The target is a SnoaL-like protein from Actinomycetota.

Target sequence: MGTGSLAVVDAWLNAVNRRDADALQRLTHTQVQIAGPRGNGIMDRAVLADWLARAGFSADQLRWFCGGDGSVVVEQDARWTEVSSNDELGRACIASRFVIRDGRVASYQRHDDGLRAALTAAGLSTDDEVLDRAHH

Starting binder sequence: MSRRERLIEEFNYALFFFEEALFIYLIAVASVRRKGSKSRRDRRLVRKYFREVEREFRELMRALRRLLRQ

Modelled complex:
Amino acid sequence: MGTGSLAVVDAWLNAVNRRDADALQRLTHTQVQIAGPRGNGIMDRAVLADWLARAGFSADQLRWFCGGDGSVVVEQDARWTEVSSNDELGRACIASRFVIRDGRVASYQRHDDGLRAALTAAGLSTDDEVLDRAHH
Amino acid sequence: MSRRERLIEEFNYALFFFEEALFIYLIAVASVRRKGSKSRRDRRLVRKYFREVEREFRELMRALRRLLRQ
Repeated sequence: MGTGSLAVVDAWLNAVNRRDADALQRLTHTQVQIAGPRGNGIMDRAVLADWLARAGFSADQLRWFCGGDGSVVVEQDARWTEVSSNDELGRACIASRFVIRDGRVASYQRHDDGLRAALTAAGLSTDDEVLDRAHH
Repeated sequence: MSRRERLIEEFNYALFFFEEALFIYLIAVASVRRKGSKSRRDRRLVRKYFREVEREFRELMRALRRLLRQ
């Protein structure tokens, strides 16, 4: 589970960084859970294309964590740019939490308050860190 | 898909973009404050993103009202 799930998330995040909406959607279930933990965030994966068009989000992946149930957490050095000018608006160290099912993203949640919150929500700990993650 | 399910999805869509607009606004404000910038460009940019938050909030409330009428 772990190696395959890590590869899906890596490809998904690389598609975000290169703004490849078609690849991003192919790596995502047609109905995906995106919004926060309080409510039902199920929506059509087409939202991701709209997100890439409207937000200048990109990130360098720092630390990777993987569970046995298809859960992946990635600590990220994220940045937002102004889409029309490409000027940097700001940066934050955040974490993203994924659930992978059948080789595609079923759930994506950004944790703007960082790694600890994401790990807790995923039921993971620092013991679940993948230290030999291949680059690229 | 039922009308209620469609309205829930429309609400979720609006919520997602409202949260993103809000976070982008807060990032921009924090960046300007950290730099101590008083530039007209930075003030205009912050105001632009505040207006985006207002627009997305209105869309979110519209989606919510439609859902609650079901």

Every structure and outcome here is a model's prediction, and none has been checked at the bench.

Trial 1 makes the swaps Phe16→Gln/Glu56→Asp in the binder, and is predicted to impair binding severely. Phe16, on the first helix, rests against the target's Ile34, Val47 and Trp51. Polar glutamine keeps Ile34 but trades the others for Met43. On the binder's second helix, Asp56 preserves the salt bridge to target Arg54, so suspicion falls on position 16. The starting design remains the incumbent.

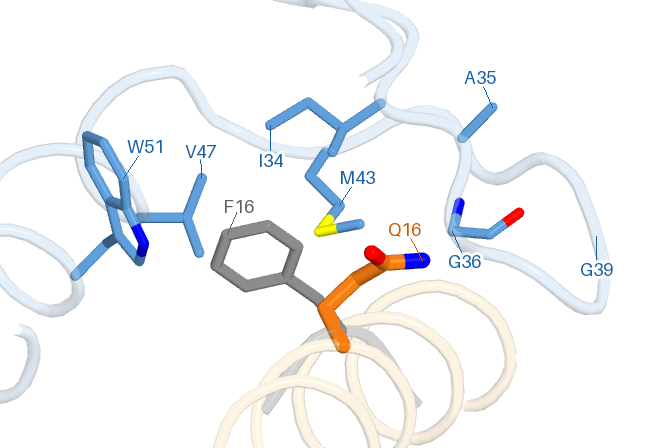
Phe16→Gln beside target Ile34, Met43, Val47 and Trp51, with the old side chain gray, the new one orange and target residues blue. Here and below, any dashes link polar atoms that lie close in one sampled model; a bond that most other predictions lack is treated as absent in the text.

Trial 2, Glu20→Ile/Tyr49→His, is expected to give a far weaker binder. The model cannot place it reliably, so we have only the old contacts. Binder Glu20 hydrogen-bonds to target Trp51 and Trp80 and pairs with Arg110, none of which an isoleucine side chain can do. Histidine may also disturb the fit of binder position 49 against target Glu82 and Leu89.

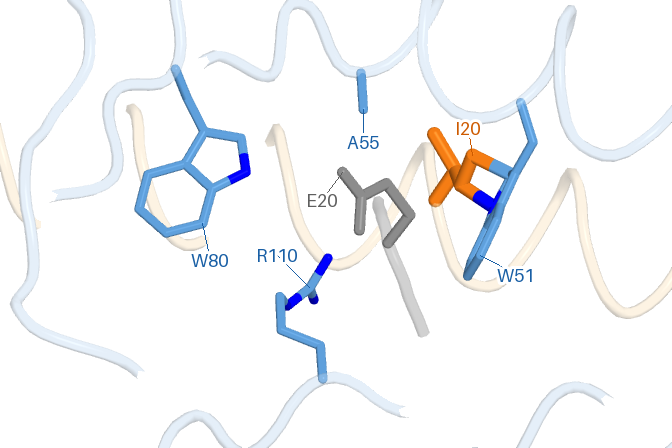
Glu20→Ile, with target Trp51, Ala55, Trp80 and Arg110.

In trial 3, Phe17→Met/Glu20→Pro underperforms badly in silico, again without a trustworthy structure. The swaps remove a ring that lies against target Val47, Asp50, Trp51 and Arg54, along with the acid facing Arg110. Proline may also distort the binder's first helix, since it cannot donate a backbone hydrogen bond.

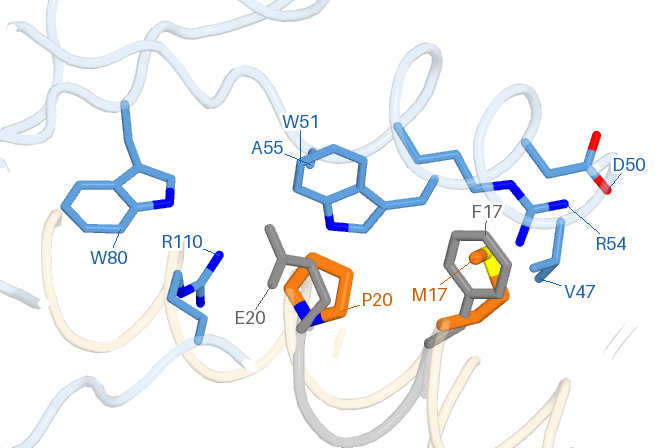
Phe17→Met/Glu20→Pro, with target Val47, Trp51, Arg54 and Arg110.

Trial 4 brings Glu9→Phe/Phe23→Trp, predicted to be harmless but no help. Binder Phe9 keeps target Met43 and reaches Gln31 and Ile42, while binder Trp23 meets target Trp80 and Asp112 just as phenylalanine does. The binder's Glu20 loses its hydrogen bond to that Trp80. There seems to be room for larger rings, but the incumbent stays.

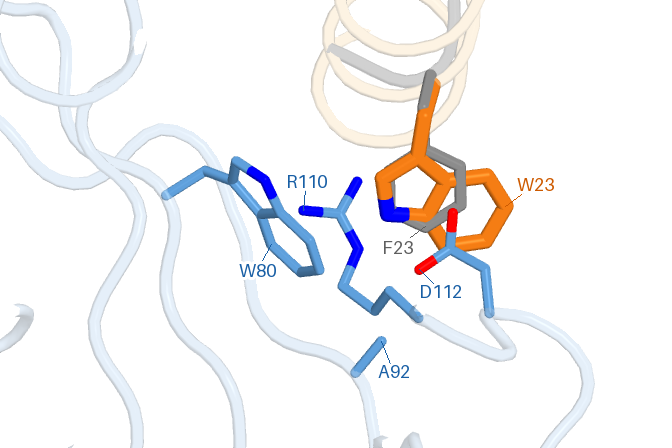
Phe23→Trp, near target Trp80, Ala92, Arg110 and Asp112.

Tyr13→Phe/Glu56→Ser, in trial 5, is computed to be strongly unfavorable. Without its hydroxyl, binder residue 13 still touches target Val47 but loses its hydrogen bond and packing with Asp50. Serine, short and neutral, gives up the salt bridge to target Arg54. Both links run to the same target helix, and either loss could matter.

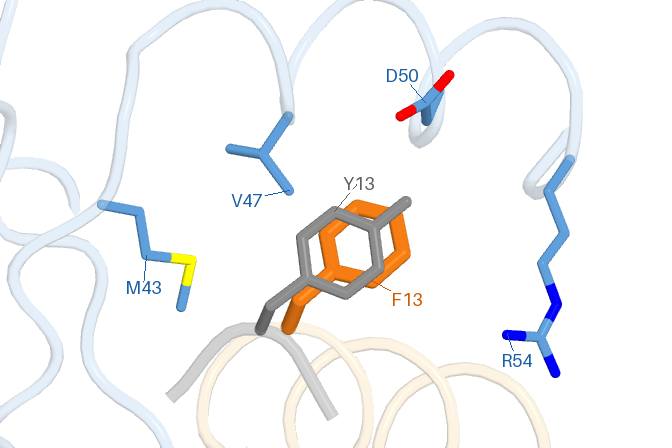
Tyr13→Phe, alongside target Met43, Val47, Asp50 and Arg54.

Trial 6, Ser31→Asn/Arg41→Lys, is predicted to improve binding. Where serine only grazes Leu89, in a target loop, the longer asparagine settles against it. Lysine gives up arginine's salt bridge to target Asp87. Elsewhere, binder Leu45 gains contact with target Glu82, and binder Glu20 loses its hydrogen bond to target Trp80. A closer fit along the loop may explain the gain, though neither swap is tested alone. We carry both forward in the new incumbent.

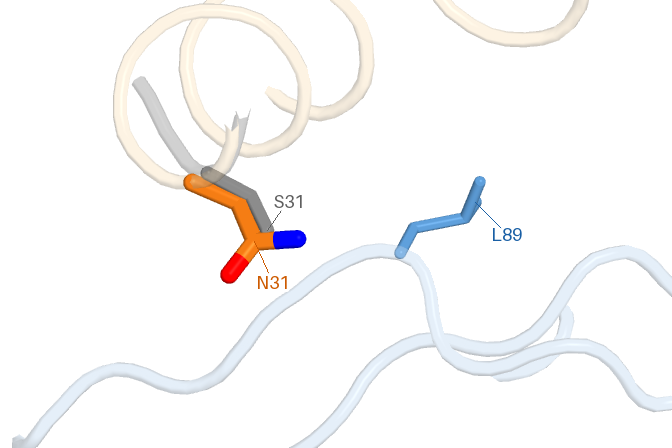
Ser31→Asn, next to target Leu89.

With Glu9→Val/Tyr13→Leu, trial 7 is expected to yield a much weaker binder. Valine leaves target Met43 and only brushes Ile42, while leucine keeps target Val47 but loses Asp50. Binder Asn12 also drops its hydrogen bond to the backbone of target Ile42. New contacts with the target's Arg38 and Gly39 apparently do not compensate.

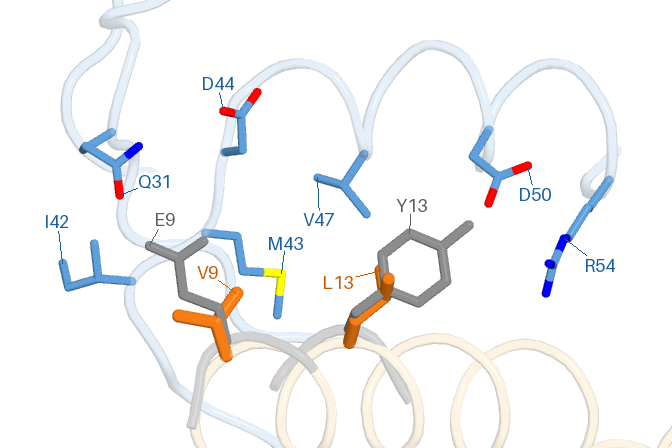
Glu9→Val/Tyr13→Leu, with target Ile42, Met43, Val47 and Asp50.

Trial 8 tries Glu9→Trp/Phe16→Leu, predicted to be very harmful. Tryptophan retains the contact with target Met43. Leucine, though hydrophobic, behaves like the earlier glutamine, keeping target Ile34 and leaving Val47 and Trp51 for Met43. Binder Asn12 also lets go of target Gly41 and Ile42, so this stretch of helix may sit differently.

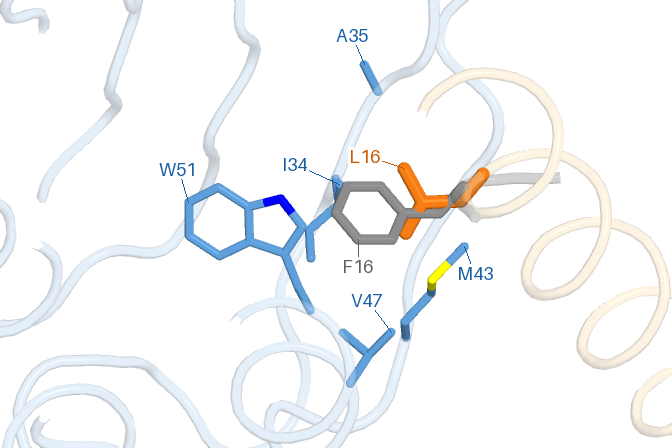
Phe16→Leu, among target Ile34, Met43, Val47 and Trp51.

In trial 9, Phe17→Ile/Lys48→Arg underperforms the incumbent by a wide margin in silico. Of phenylalanine's target partners, isoleucine keeps only Arg54, and neighboring binder Phe16 loses target Val47. Arginine maintains the salt bridge to target Glu82, though without lysine's packing. The likelier cause is isoleucine, whose branch near the backbone may keep it from filling the ring's space.

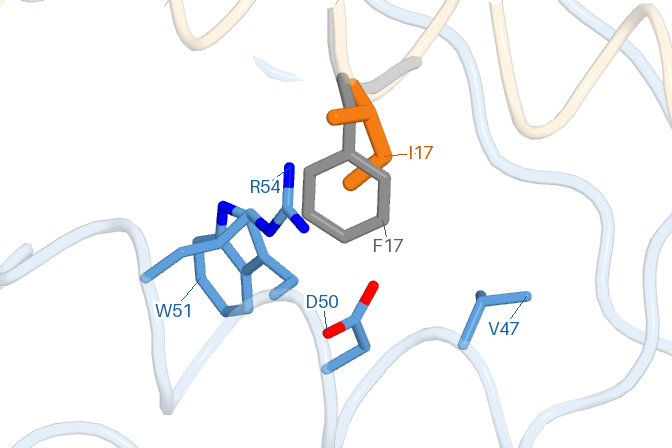
Phe17→Ile, facing target Val47, Asp50, Trp51 and Arg54.

Trial 10, Tyr13→Phe/Tyr49→Phe, is predicted to impair binding sharply. Both rings still make contact, binder Phe13 with target Val47 and Asp50, and binder Phe49 with target Glu82 and Leu89. But the hydrogen bond to Asp50 disappears, as does binder Asn12's to target Ile42, while binder Glu9 gains one to the backbone of target Asp44. Together with trial 5, this suggests that Tyr13's hydroxyl does useful work.

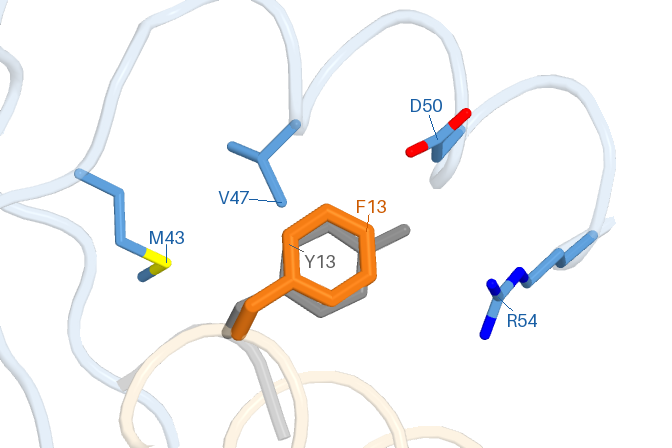
Tyr13→Phe, with target Val47 and Asp50 nearby.

Ile27→Trp/Ala28→Trp, trial 11, is computed to be highly unfavorable. Binder residue 27 leaves target Trp80 to lie along Leu89, Gly90 and Arg91, and the second tryptophan also meets Leu89. Meanwhile the binder's Asn31 and Leu45 both lose that leucine, and its Glu20 loses packing with target Trp51. The bulky rings seem to displace contacts already in place.

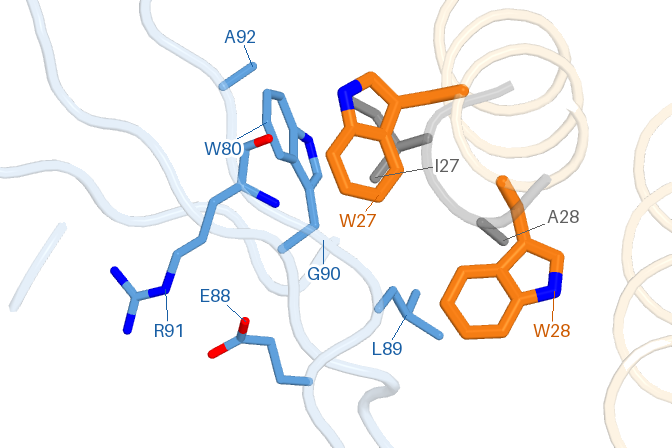
Ile27→Trp/Ala28→Trp, beside target Trp80, Leu89, Gly90 and Arg91.

From Phe17→Ala/Glu56→Leu, in trial 12, we expect a far weaker binder. Alanine's methyl group cannot cover the target's Val47, Asp50 and Trp51, and leucine has no charge to pair with Arg54, which both new residues merely skim. Binder Tyr13 picks up a hydrogen bond to that arginine, apparently too little to replace the lost packing and salt bridge.

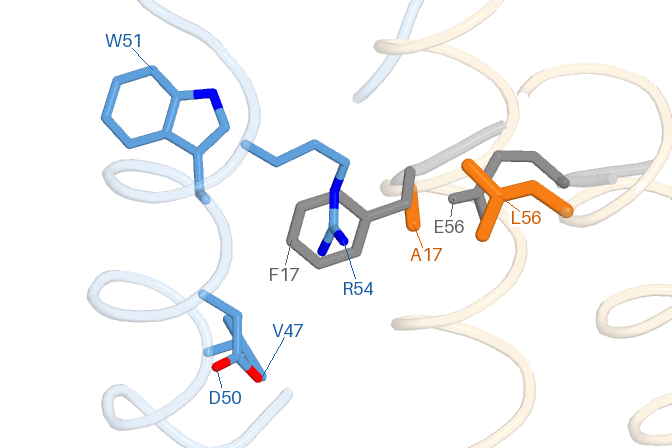
Phe17→Ala/Glu56→Leu, with target Val47, Asp50, Trp51 and Arg54.

Trial 13, Lys41→Arg/Lys48→Ala, is predicted to be harmful. Restoring arginine restores the salt bridge to target Asp87, but alanine gives up both packing and charge pairing with target Glu82. Binder Lys48 may therefore supply the more valuable link, although undoing a swap from trial 6 could also contribute.

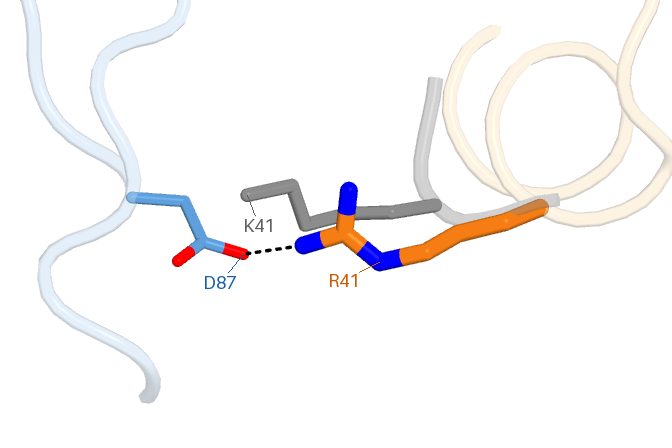
Lys41→Arg, opposite target Asp87.

In trial 14, Phe16→Ile/Tyr49→Trp is computed to be roughly neutral, and the incumbent stays. Isoleucine touches target Ile34 and Met43, just as glutamine and leucine do, so those contacts cannot explain the different outcome. Tryptophan keeps target Leu89 and adds a hydrogen bond to Glu82, while binder Glu20 moves its hydrogen bond from target Trp51 to Trp80. A gain at position 49 might offset a cost at 16, but we cannot separate them.

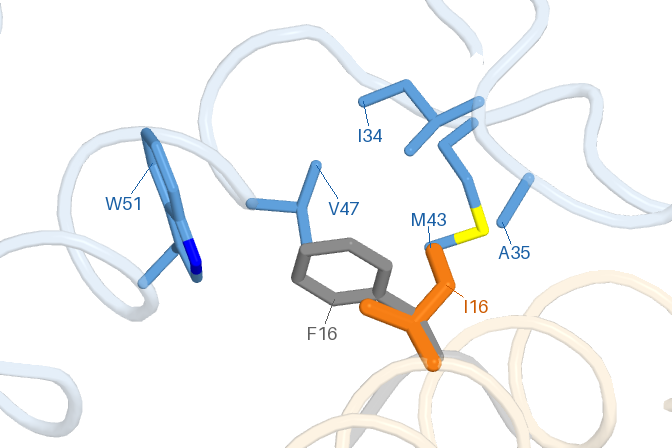
Phe16→Ile, with target Ile34, Met43, Val47 and Trp51.

Trial 15, Glu20→Asp/Ile24→Thr, outperforms the incumbent in silico. The shorter aspartate keeps the salt bridge to target Arg110 but withdraws from Trp51 and Ala55. Threonine only grazes target Trp80, where isoleucine sits snugly, and binder Ile27 gains target Leu89. With contacts mostly lost, the result has no obvious explanation, though smaller side chains might let the helix settle more comfortably. Both swaps join the incumbent.

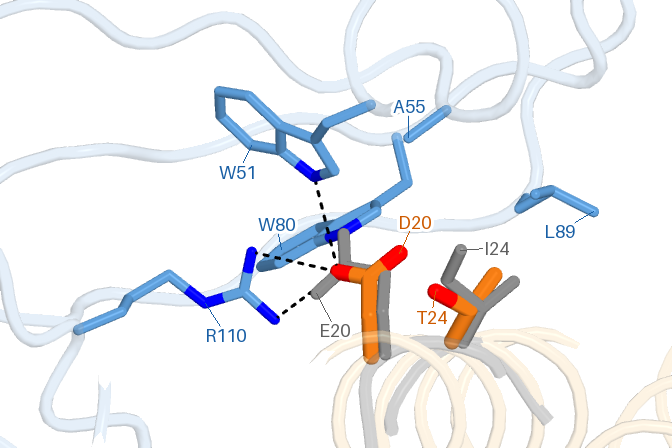
Glu20→Asp/Ile24→Thr, near target Trp51, Trp80, Leu89 and Arg110.

Tyr13→Glu/Phe17→Leu, trial 16, is predicted to leave binding about unchanged. Glutamate loses target Asp50, but lies against Met43 and Val47 and hydrogen-bonds to the backbone of Asp44, perhaps replacing one polar anchor with another. Leucine, unlike isoleucine, reaches all of phenylalanine's target partners, which suggests that coverage matters more than aromaticity at position 17. Neither swap is kept.

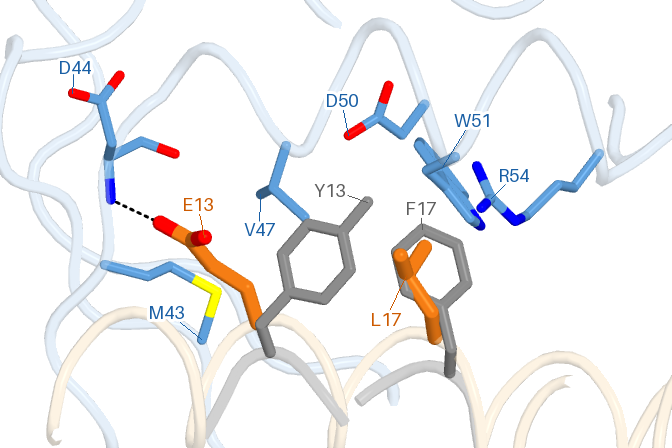
Tyr13→Glu/Phe17→Leu, with target Met43, Asp44, Val47, Asp50 and Trp51.

Trial 17 makes Leu15→Ser/Asp20→Val, and is expected to give a weaker binder. Binder position 15 has no lasting target contact either way, though serine may make the helix less stable. Valine forfeits the salt bridge to target Arg110 and scarcely reaches Trp51 and Ala55. Every trial that removes the acid at position 20 underperforms, which points to the charge, although a second swap is always present.

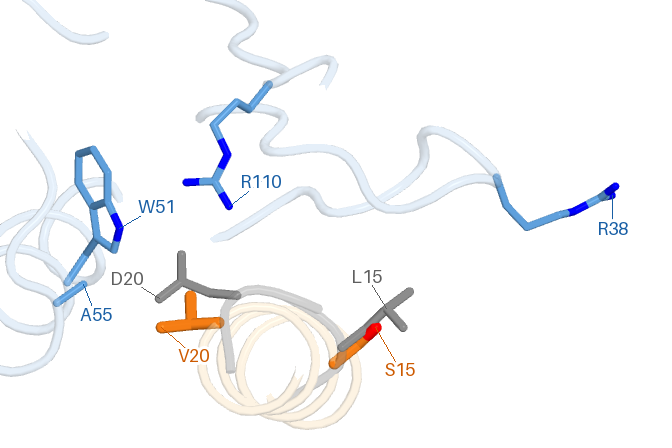
Leu15→Ser/Asp20→Val, with target Arg38, Trp51, Ala55 and Arg110.

In trial 18, Phe16→Trp/Phe17→Asp is predicted to impair binding greatly. Tryptophan keeps target Ile34, Val47 and Trp51 and adds Leu48. Aspartate forms a salt bridge with target Arg54 but abandons the ring's packing, and the binder's Glu9, Asn12 and Tyr13 all lose hydrogen bonds. A charge pair may be a poor trade for hydrophobic cover, or the larger ring may shift the helix.

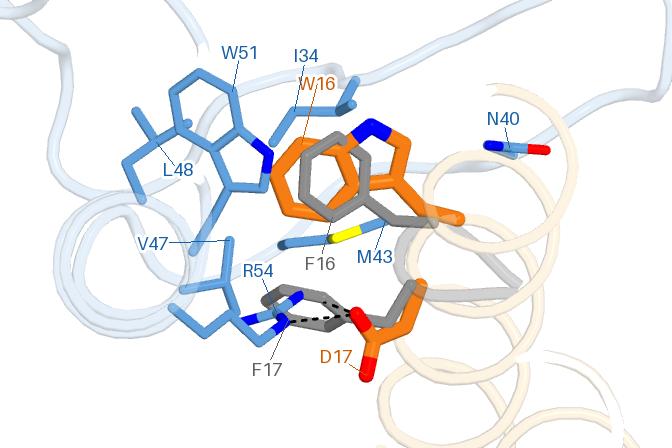
Phe16→Trp/Phe17→Asp, among target Ile34, Val47, Leu48, Trp51 and Arg54.

The best design overall is thus the incumbent from trial 15. It carries Glu20→Asp/Ile24→Thr/Ser31→Asn/Arg41→Lys and is expected to be a much stronger binder than the starting design, with a confidently modelled interface.

Final binder sequence: MSRRERLIEEFNYALFFFEDALFTYLIAVANVRRKGSKSRKDRRLVRKYFREVEREFRELMRALRRLLRQ

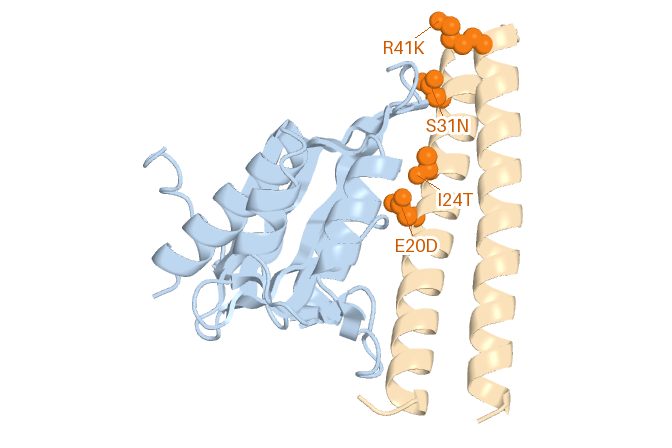
The final complex, with the target pale blue, the binder pale orange and the side chains that differ from the start as orange spheres.

So what does this target want? Since the swaps all come in pairs, the answer for any one position is an inference. On the binder's first helix, the predictions favor hydrophobic side chains at 16 and 17 that cover target Val47 and Trp51. Phenylalanine serves at both, while Ile16 and Leu17 are each tolerated in one pairing. Binder position 13 seems to need packing plus a hydrogen bond, as tyrosine provides with target Asp50. At binder position 20, the predictions favor an acid facing target Arg110, best of all aspartate accompanied by threonine at 24.

Farther along, the favored design places binder Phe23 and Ile27 against target Trp80, and gathers binder Ile27, Asn31, Leu45 and Tyr49 around target Leu89. Its second helix supplies complementary charges: Lys41, Arg44 and Lys48 face the target's acidic loop residues Glu82 and Asp87, while binder Glu56 pairs with target Arg54.

The predictions argue against glutamine or leucine at binder position 16, a tiny, charged or beta-branched residue at 17, and a purely hydrophobic one at 13. They also disfavor removing the charge at 20, 48 or 56, and putting tryptophans at both 27 and 28, where added bulk appears to cost more than it brings.